Antibody Fv variants against a Pseudomonas CdiI immunity protein domain-containing protein

Target sequence: MKNKPSMSIIRGLLFTYDIENTDDLEREKLIASKDINNERELIKLFDELTKPEFLAYTKTEQEWFIDSITHFLATNDSFDAVFKNMATYFSAPVIDQKKFMHVLLSCLKNYYYTPNSES

Starting Fv, with heavy chain (HC) and light chain (LC) each numbered sequentially: VH: QVQLVQSGAEVKKPGASVKVSCKASGYTFTDHLMHWVRQAPGQGLEWVGWIHPSLGKTFYAQKFRGRVTMTRDTSISTAYMELSRLRSDDTAVYYCARKQNSKIKGSVILDPWGRGTLVTVSS VL: QAVLTQPPSVSGAPGQRVTISCTGSSSFTAMFFIVHWYQQLPGTAPKLLIYENNKRASGVPDRFSGSKSGTSASLAITGLQAEDEADYYCQSYDISDSALVFGGGTQLTVL

Modelled complex:
């Protein structure tokens, strides 16, 4: 049985970027060094920090992330439920939430279908 | 050893403000979030918010937005919480508590806690 | 808004086993549900007891243990002693609101 689409698991996947994660100064610097509103730079950030965490989830959980993002991109005007209370190490706010999520979805699909590929 | 030493008890009238301090020692102050939690007499624990000491960024529980301000002075390893427009139901012990870092994302552990600062609001 | 529900009180005799439940509201997701427990002795600040569901903080006797299943957690105390008389709080993180959540607390009485 498939899990219901969930904004909260999308928010949970993005914990990596929260300023509450104070345990790794190099990760903090890496996040702050990227222009997350530039698609190429955002992809590099996801490949470095999100890919390893995503691949550690079960296949069913990986599918849940992908299905949830796919669903809300098709049905919602915004991802405010994800971003409204999110405090991150990003050097600038996310200008276009849907563009951010399209890039994330594209990356997660690539990781799901080609987990051993080098980025 | 890690210690959080808080300022002394305060008595305030309704409408005033109070500023509580929390001096940290025994660890690198800027490497850990500082949380604030309060406890009204005979009641449970209520989260107020946190400050990132290095960046100065803050996040407040919804109930306190507009009345609470958290700041810090990194040169003396001290965090501050200021609560304005005090009401009698703000009477509580106010604790600072350090977020212990964890490799588990989303694990927010509070250790150690200060001894608390009693703030009494009465006319 | 996320809520952690605890029984208001529990009691036991010396030497007995007691459990304290902590049940998360539907806004919690089991994948990200992580529970910590604090002991508050009368007139003192809370002290970390159990972290990350089942790990004991430094100096905590092994008669204290924690567990988690889905979005529910339990603190167990075996060999109950008079000094265990305290308030116990569970605490987790609400992903949706990026907020810490405490349970209402459980007053343990040793009879």
């Amino acid at each position: 049985m498939k899990n219901k689409p969930s904004m909260s698991i999308i928010r949970g996947l993005l914990f990596t970027y929260d300023i509450e994660n104070t345990d790794d100064l190099e990760r903090e610097k890496l996040i702050a060094s990227k222009d997350i509103n530039n698609e190429r730079e955002l992809i590099k950030l996801f490949d470095e920090l999100t890919k390893p965490e995503f691949l550690a989830y079960t296949k069913t959980e990986q599918e849940w992330f992908i299905d949830s993002i796919t669903h809300f991109l098709a049905t919602n005007d915004s991802f405010d439920a994800v971003f409204k209370n999110m405090a991150t190490y990003f050097s600038a706010p996310v200008i276009d939430q849907k563009k951010f999520m399209h890039v994330l979805l594209s990356c997660l699909k690539n990781y799901y279908y080609t987990p051993n590929s080098e980025s | 050893q890690v210690q959080l030493v808080q300022s002394g008890a305060e008595v305030k009238k309704p409408g005033a403000s109070v500023k509580v301090s929390c001096k940290a020692s025994g660890y690198t102050f800027t490497d850990h979030l500082m949380h604030w939690v309060r406890q009204a007499p005979g009641q449970g624990l209520e989260w107020v918010g946190w400050i990132h000491p290095s960046l100065g960024k803050t996040f407040y529980a919804q109930k306190f937005r507009g009345r609470v301000t958290m700041t810090r002075d990194t040169s003396i390893s001290t965090a501050y919480m200021e609560l304005s427009r005090l009401r009698s139901d703000d009477t509580a012990v106010y604790y600072c508590a350090r977020k212990q870092n964890s490799k588990i994302k989303g694990s927010v552990i509070l250790d150690p806690w200060g001894r608390g600062t009693l703030v009494t609001v009465s006319s | 808004q996320a809520v952690l529900t605890q029984p208001p009180s529990v009691s036991g005799a010396p030497g007995q086993r007691v459990t304290i439940s902590c049940t998360g509201s539907s806004s919690f997701t089991a994948m990200f549900f992580i529970v910590h427990w604090y002991q508050q002795l009368p007139g003192t600040a809370p002290k970390l007891l159990i972290y990350e569901n089942n790990k004991r903080a430094s100096g905590v006797p092994d008669r204290f243990s924690g567990s988690k299943s889905g979005t529910s957690a339990s603190l167990a105390i075996t060999g109950l002693q008079a000094e265990d008389e305290a308030d116990y709080y569970c605490q987790s993180y609400d992903i949706s609101d990026s907020a810490l959540v405490f349970g209402g607390g459980t007053q343990l009485t040793v009879l």

All structures and binding effects described here are computed predictions, not measurements.

1. Suppose isoleucine stood in place of HC Lys57 and asparagine in place of LC Tyr93. Would the Fv become a poorer binder? Result: No, it is predicted to bind about as well as before. HC Ile57 still rests against target Ile19 but loses the hydrogen bond to the target Thr88 backbone. The shorter LC Asn93 gives up packing against target Phe15 and a hydrogen bond to target Glu20. A new bond from the LC Ile95 backbone to target Arg11 may partly compensate. The starting design remains the current lead.

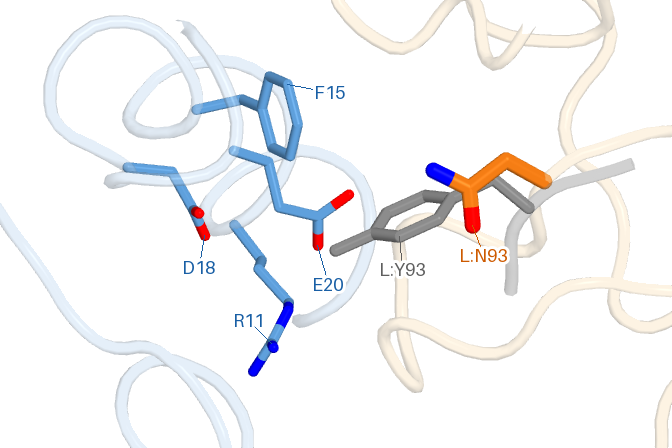
Asparagine in place of LC Tyr93, with the old side chain gray, the new one orange, and target Arg11, Phe15, Asp18 and Glu20 blue. Each close-up shows one of several predicted models, with close polar atoms joined by dashes; a bond that most other predictions lack is treated as absent in the text.

2. How does predicted affinity change with asparagine in place of HC His52 and tyrosine in place of HC Lys57? Result: It falls sharply. In the current lead, both residues touch target Ile19, with the histidine hydrogen-bonded to target Tyr89 and the lysine to the target Thr88 backbone. The candidate cannot be placed reliably on the target, so its contacts offer no explanation.

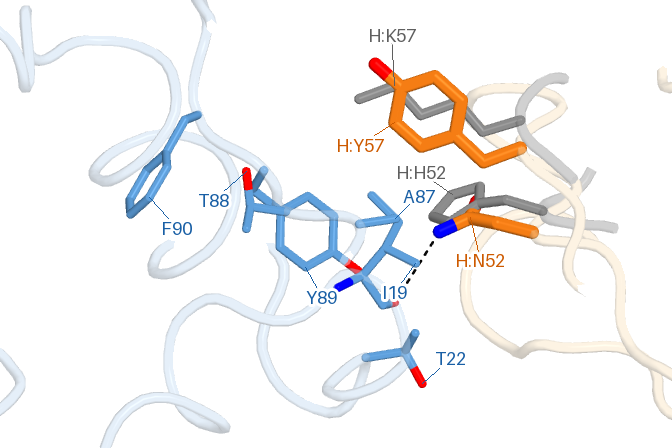
Asparagine in place of HC His52 and tyrosine in place of HC Lys57, with target Ile19, Thr88 and Tyr89.

3. How does a candidate with isoleucine in place of LC Phe32 and leucine in place of LC Ile95 stack up against the current lead? Result: Far behind it in predicted binding. The original phenylalanine lies against target Ile9, Gly12 and Phe65, and the original isoleucine against target Arg11, Gly12 and Phe15. A flat ring may cover the surface at glycine better than a branched chain, but the new binding geometry is too uncertain to confirm this.

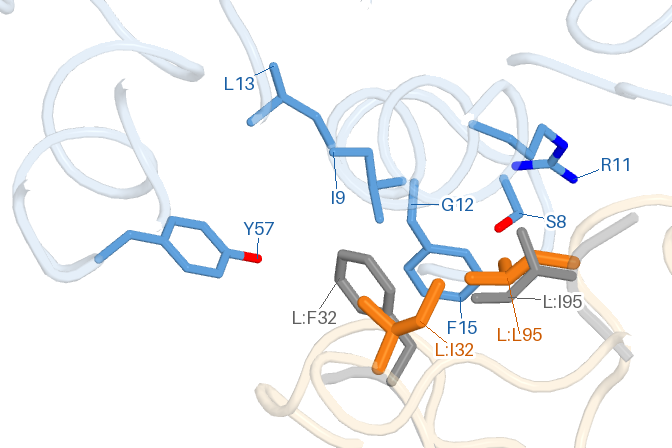
Isoleucine in place of LC Phe32 and leucine in place of LC Ile95, with target Ile9, Arg11, Gly12 and Phe15.

4. Do lysine in place of LC Met31 and glutamate in place of LC Ser98 leave binding intact? Result: No, they severely impair predicted binding. LC Lys31 forms a salt bridge with target Glu61 but loses methionine's contacts with target Trp64 and Phe65. LC Glu98 trades serine's hydrogen bonds to target Arg11 and Asn85 for a salt bridge with that arginine and a bond to the target Ala87 backbone. It also approaches target Asp18, so repulsion and the cost of burying charges may outweigh both bridges.

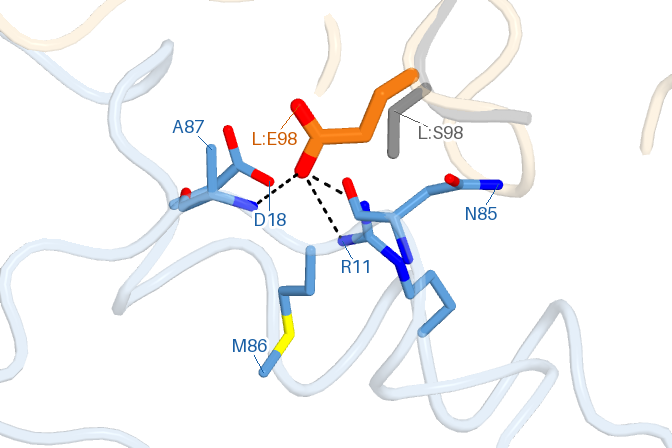
Glutamate in place of LC Ser98, with target Arg11, Asp18, Asn85 and Ala87.

5. Is lysine in place of LC Met31, with leucine in place of LC Tyr93, an improvement? Result: No, it is a predicted regression. The lysine again pairs with target Glu61 and leaves target Trp64 and Phe65. The leucine keeps contact with target Phe15 but cannot hydrogen-bond to target Glu20. Since candidate 1 tolerates losing that bond, the likelier problem is lysine's charge beside an aromatic patch.

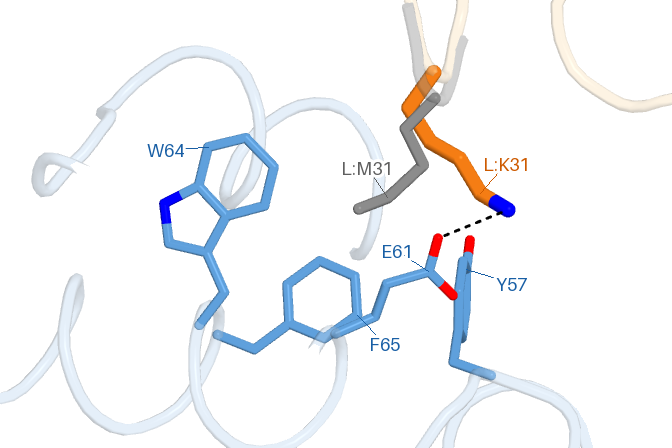
Lysine in place of LC Met31, with target Tyr57, Glu61, Trp64 and Phe65.

6. If phenylalanine in place of HC Ser102 and glutamate in place of LC Phe32 were the only differences from the current lead, would binding remain the same? Result: No, it is predicted to decrease greatly. HC Ser102 only grazes target Asp23, whereas LC Phe32 covers target Ile9, Gly12 and Phe65. A carboxylate probably suits that nonpolar surface poorly, though no dependable structure emerges for this candidate.

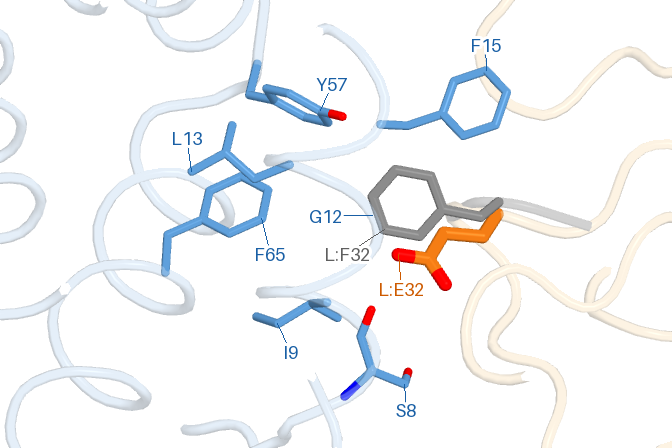
Glutamate in place of LC Phe32, with target Ile9, Gly12 and Phe65.

7. Suppose valine stood in place of HC His52 and tryptophan in place of LC Ile95. Would the Fv become a poorer binder? Result: Yes, it is predicted to be much poorer. The valine retains contact with target Ile19 but loses the hydrogen bond to target Tyr89. The tryptophan meets target Arg11, Gly12 and Phe15, just as isoleucine does. Its bulk may fit this helix badly, but the contacts alone do not explain so large a drop.

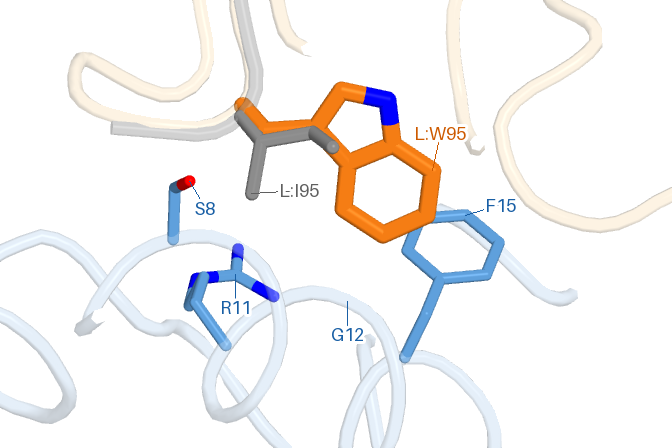
Tryptophan in place of LC Ile95, with target Arg11, Gly12 and Phe15.

8. What happens to predicted affinity with arginine in place of HC Ser54 and isoleucine in place of LC Thr29? Result: It rises. Where serine makes no lasting contact, the long arginine reaches target Glu28 to form a salt bridge. The more hydrophobic isoleucine settles against target Ser8 and Ile9, which threonine merely brushes. Elsewhere, HC Lys103 pairs with target Asp23, LC Phe32 meets target Tyr57, and LC Ser96 hydrogen-bonds to target Ser8. Either substitution could be responsible, and both carry forward in the new current lead.

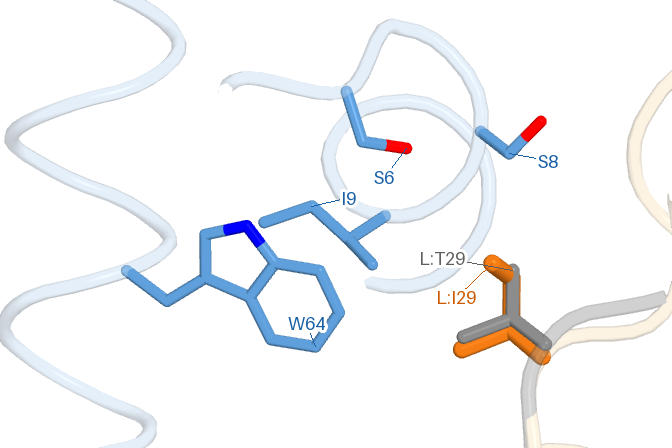
Isoleucine in place of LC Thr29, with target Ser8, Ile9 and Trp64.

9. How does a candidate with histidine in place of HC Arg54 and tryptophan in place of LC Met31 compare with the current lead? Result: It is far behind in predicted binding. The shorter, mostly neutral histidine loses the salt bridge to target Glu28. The tryptophan keeps all of methionine's partners, but neighboring LC Phe32 loses target Tyr57 and Phe65, which suggests crowding. Both effects may contribute.

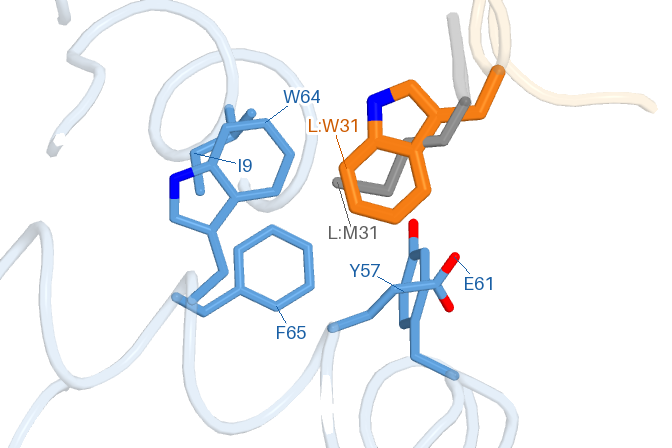
Tryptophan in place of LC Met31, with target Ile9, Tyr57, Glu61, Trp64 and Phe65.

10. Do lysine in place of HC Arg54 and tyrosine in place of LC Phe32 leave binding intact? Result: Yes, predicted binding is essentially untouched. Lysine preserves the salt bridge to target Glu28. Tyrosine keeps a ring against target Ile9 and Gly12, trading packing on target Tyr57 and Phe65 for hydrogen bonds to target Tyr57 and the target Leu13 backbone. Conserving the charge and the ring seems sufficient, even though HC Trp50 and HC Lys57 lose hydrogen bonds. The current lead stays.

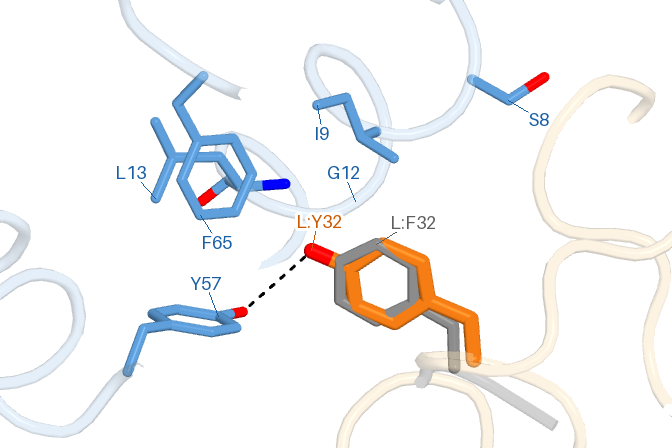
Tyrosine in place of LC Phe32, with target Ile9, Gly12, Leu13 and Tyr57.

11. Is isoleucine in place of HC Leu55, with phenylalanine in place of HC Asn101, an improvement? Result: No, predicted binding is neither better nor worse. Isoleucine covers target Ile19 and Tyr89 as leucine does. Phenylalanine stays against target Thr22 and Asp23 but lacks asparagine's hydrogen bonds to the threonine. Added packing by HC Leu33 and HC Lys99 may offset that loss. Neither substitution is kept.

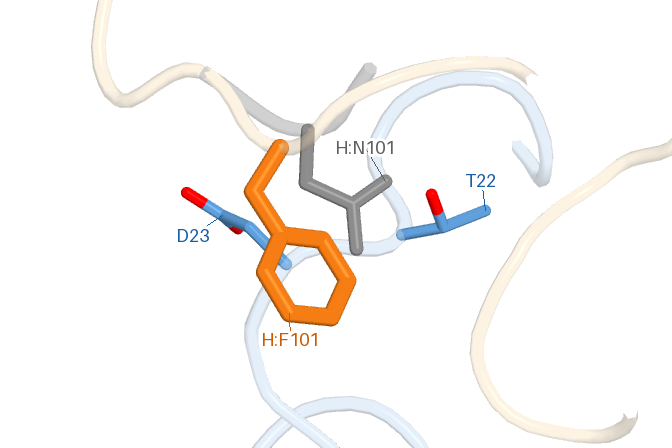
Phenylalanine in place of HC Asn101, with target Thr22 and Asp23.

12. If leucine in place of HC Lys105 and serine in place of LC Met31 were the only differences from the current lead, would binding remain the same? Result: Yes, it is predicted to stay about the same. Leucine exchanges a salt bridge with target Glu53 for packing against that residue and target Thr16, while keeping target Phe15. Serine replaces methionine's broad contacts with a hydrogen bond to target Glu61. These trades, with mixed gains and losses elsewhere on the HC, appear to balance, and the current lead stands.

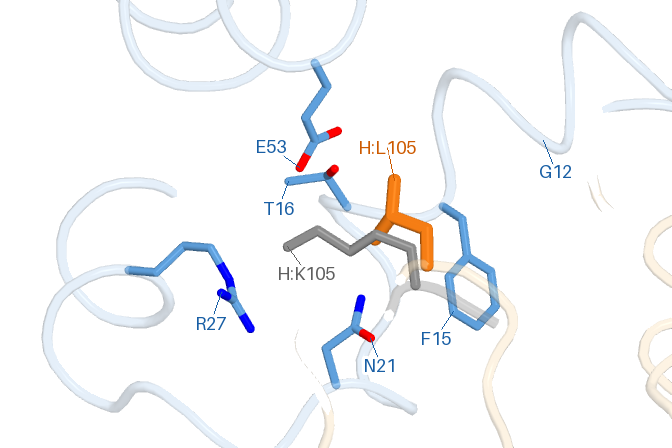
Leucine in place of HC Lys105, with target Phe15, Thr16 and Glu53.

13. Suppose histidine stood in place of HC Trp50 and glutamine in place of HC Lys57. Would the Fv become a poorer binder? Result: Yes, it is predicted to be poorer. Histidine still hydrogen-bonds to target Glu20 but lacks tryptophan's packing against target Ile19 and Glu20. Glutamine loses the bond to the target Thr88 backbone, which candidate 1 also does without. The smaller ring is therefore the likelier cause, and new hydrogen bonds from HC His35 and HC His52 apparently do not compensate.

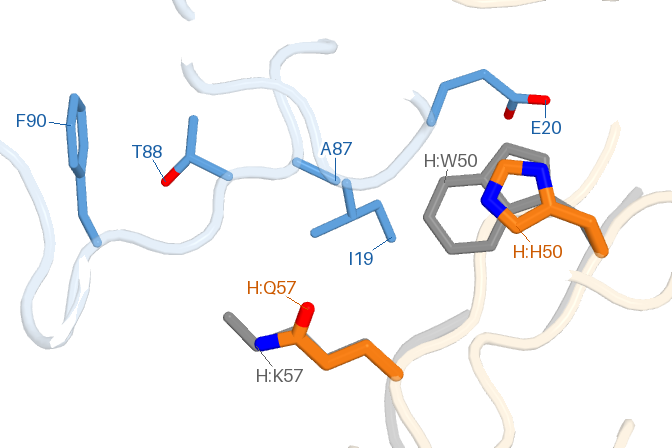
Histidine in place of HC Trp50 and glutamine in place of HC Lys57, with target Ile19, Glu20 and Thr88.

14. How does predicted affinity respond to isoleucine in place of HC Phe59 and leucine in place of LC Ile95? Result: It holds steady. HC Ile59 loses contact with target Asn85, which instead hydrogen-bonds to the LC Ser96 backbone. LC Leu95 packs less widely but keeps target Phe15 and bonds through its backbone to target Arg11. This tolerance of leucine points to the loss of LC Phe32 as the problem in candidate 3. The current lead is unchanged.

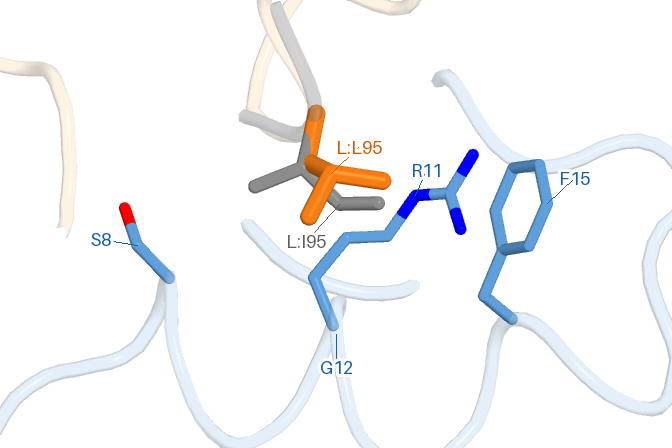
Leucine in place of LC Ile95, with target Arg11, Gly12 and Phe15.

15. How does a candidate with serine in place of HC His52 and leucine in place of LC Met31 stack up against the current lead? Result: Ahead of it in predicted binding. Serine gives up target Tyr89 and only skims target Ile19, which HC Leu33 now contacts. LC Leu31 keeps target Ile9, Tyr57 and Glu61 but leaves target Trp64 and Phe65. Contacts are mostly lost, so they do not explain the gain, though leucine's lower flexibility might help. This candidate becomes the current lead.

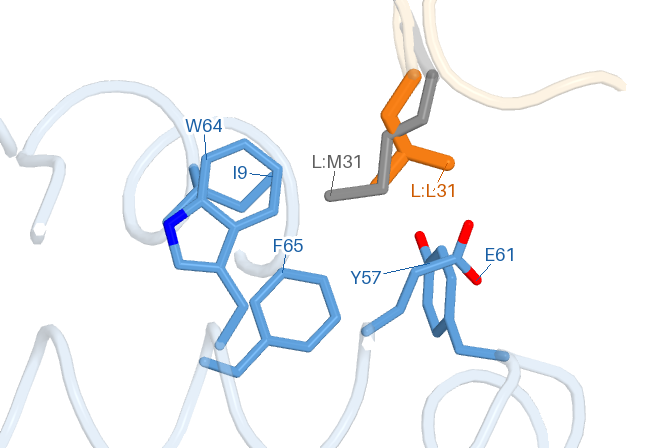
Leucine in place of LC Met31, with target Ile9, Tyr57, Glu61, Trp64 and Phe65.

16. Do tyrosine in place of HC Phe59 and serine in place of LC Asp97 leave binding intact? Result: Yes, predicted binding is essentially unchanged. Tyrosine stays against target Asn85 and adds a hydrogen bond to it, while serine, like aspartate, scarcely reaches that residue. LC Ser96 loses its bond to target Ser8, perhaps cancelling any benefit. Neither substitution is kept.

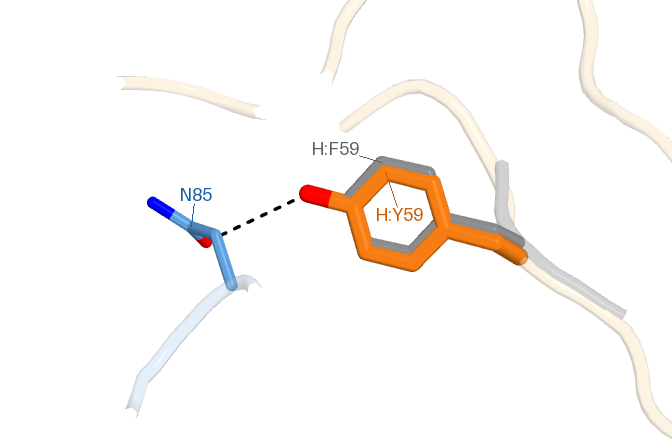
Tyrosine in place of HC Phe59, with target Asn85.

Candidate 15 is the best overall, carrying HC Ser52, HC Arg54, LC Ile29 and LC Leu31, and is predicted to bind far better than the starting design. Its sequence is: VH: QVQLVQSGAEVKKPGASVKVSCKASGYTFTDHLMHWVRQAPGQGLEWVGWISPRLGKTFYAQKFRGRVTMTRDTSISTAYMELSRLRSDDTAVYYCARKQNSKIKGSVILDPWGRGTLVTVSS VL: QAVLTQPPSVSGAPGQRVTISCTGSSSFIALFFIVHWYQQLPGTAPKLLIYENNKRASGVPDRFSGSKSGTSASLAITGLQAEDEADYYCQSYDISDSALVFGGGTQLTVL

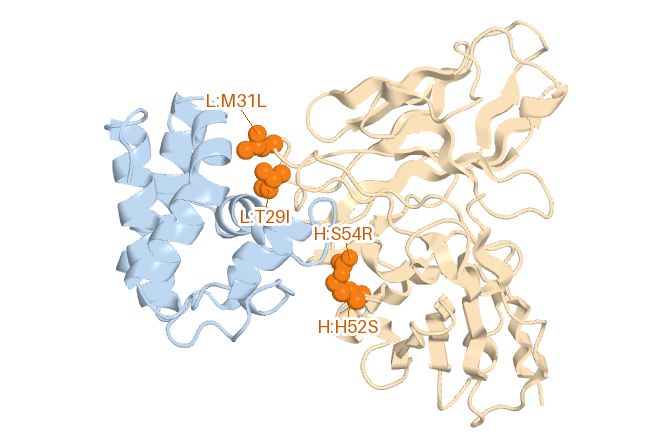
The final complex, with the target pale blue, the binder pale orange, and side chains that differ from the start as orange spheres.

What does this target want from a binder? On the LC, the predictions favor moderately sized hydrophobic side chains against the target's helices: isoleucine at 29, leucine at 31, and isoleucine or leucine at 95, together with phenylalanine or tyrosine at 32 over target Ile9 and Gly12. On the HC, they favor tryptophan at 50 against target Ile19 and Glu20, and arginine or lysine at 54 to reach target Glu28. Serine is accommodated at HC 52, while HC 55, 59, 101 and 105 tolerate the alternatives tried.

The predictions disfavor candidates with lysine or tryptophan at LC 31, isoleucine or glutamate at LC 32, tryptophan at LC 95, glutamate at LC 98 near target Asp18, histidine at HC 50, or asparagine or valine at HC 52. Because the substitutions all come in pairs, each preference at a single position remains an inference.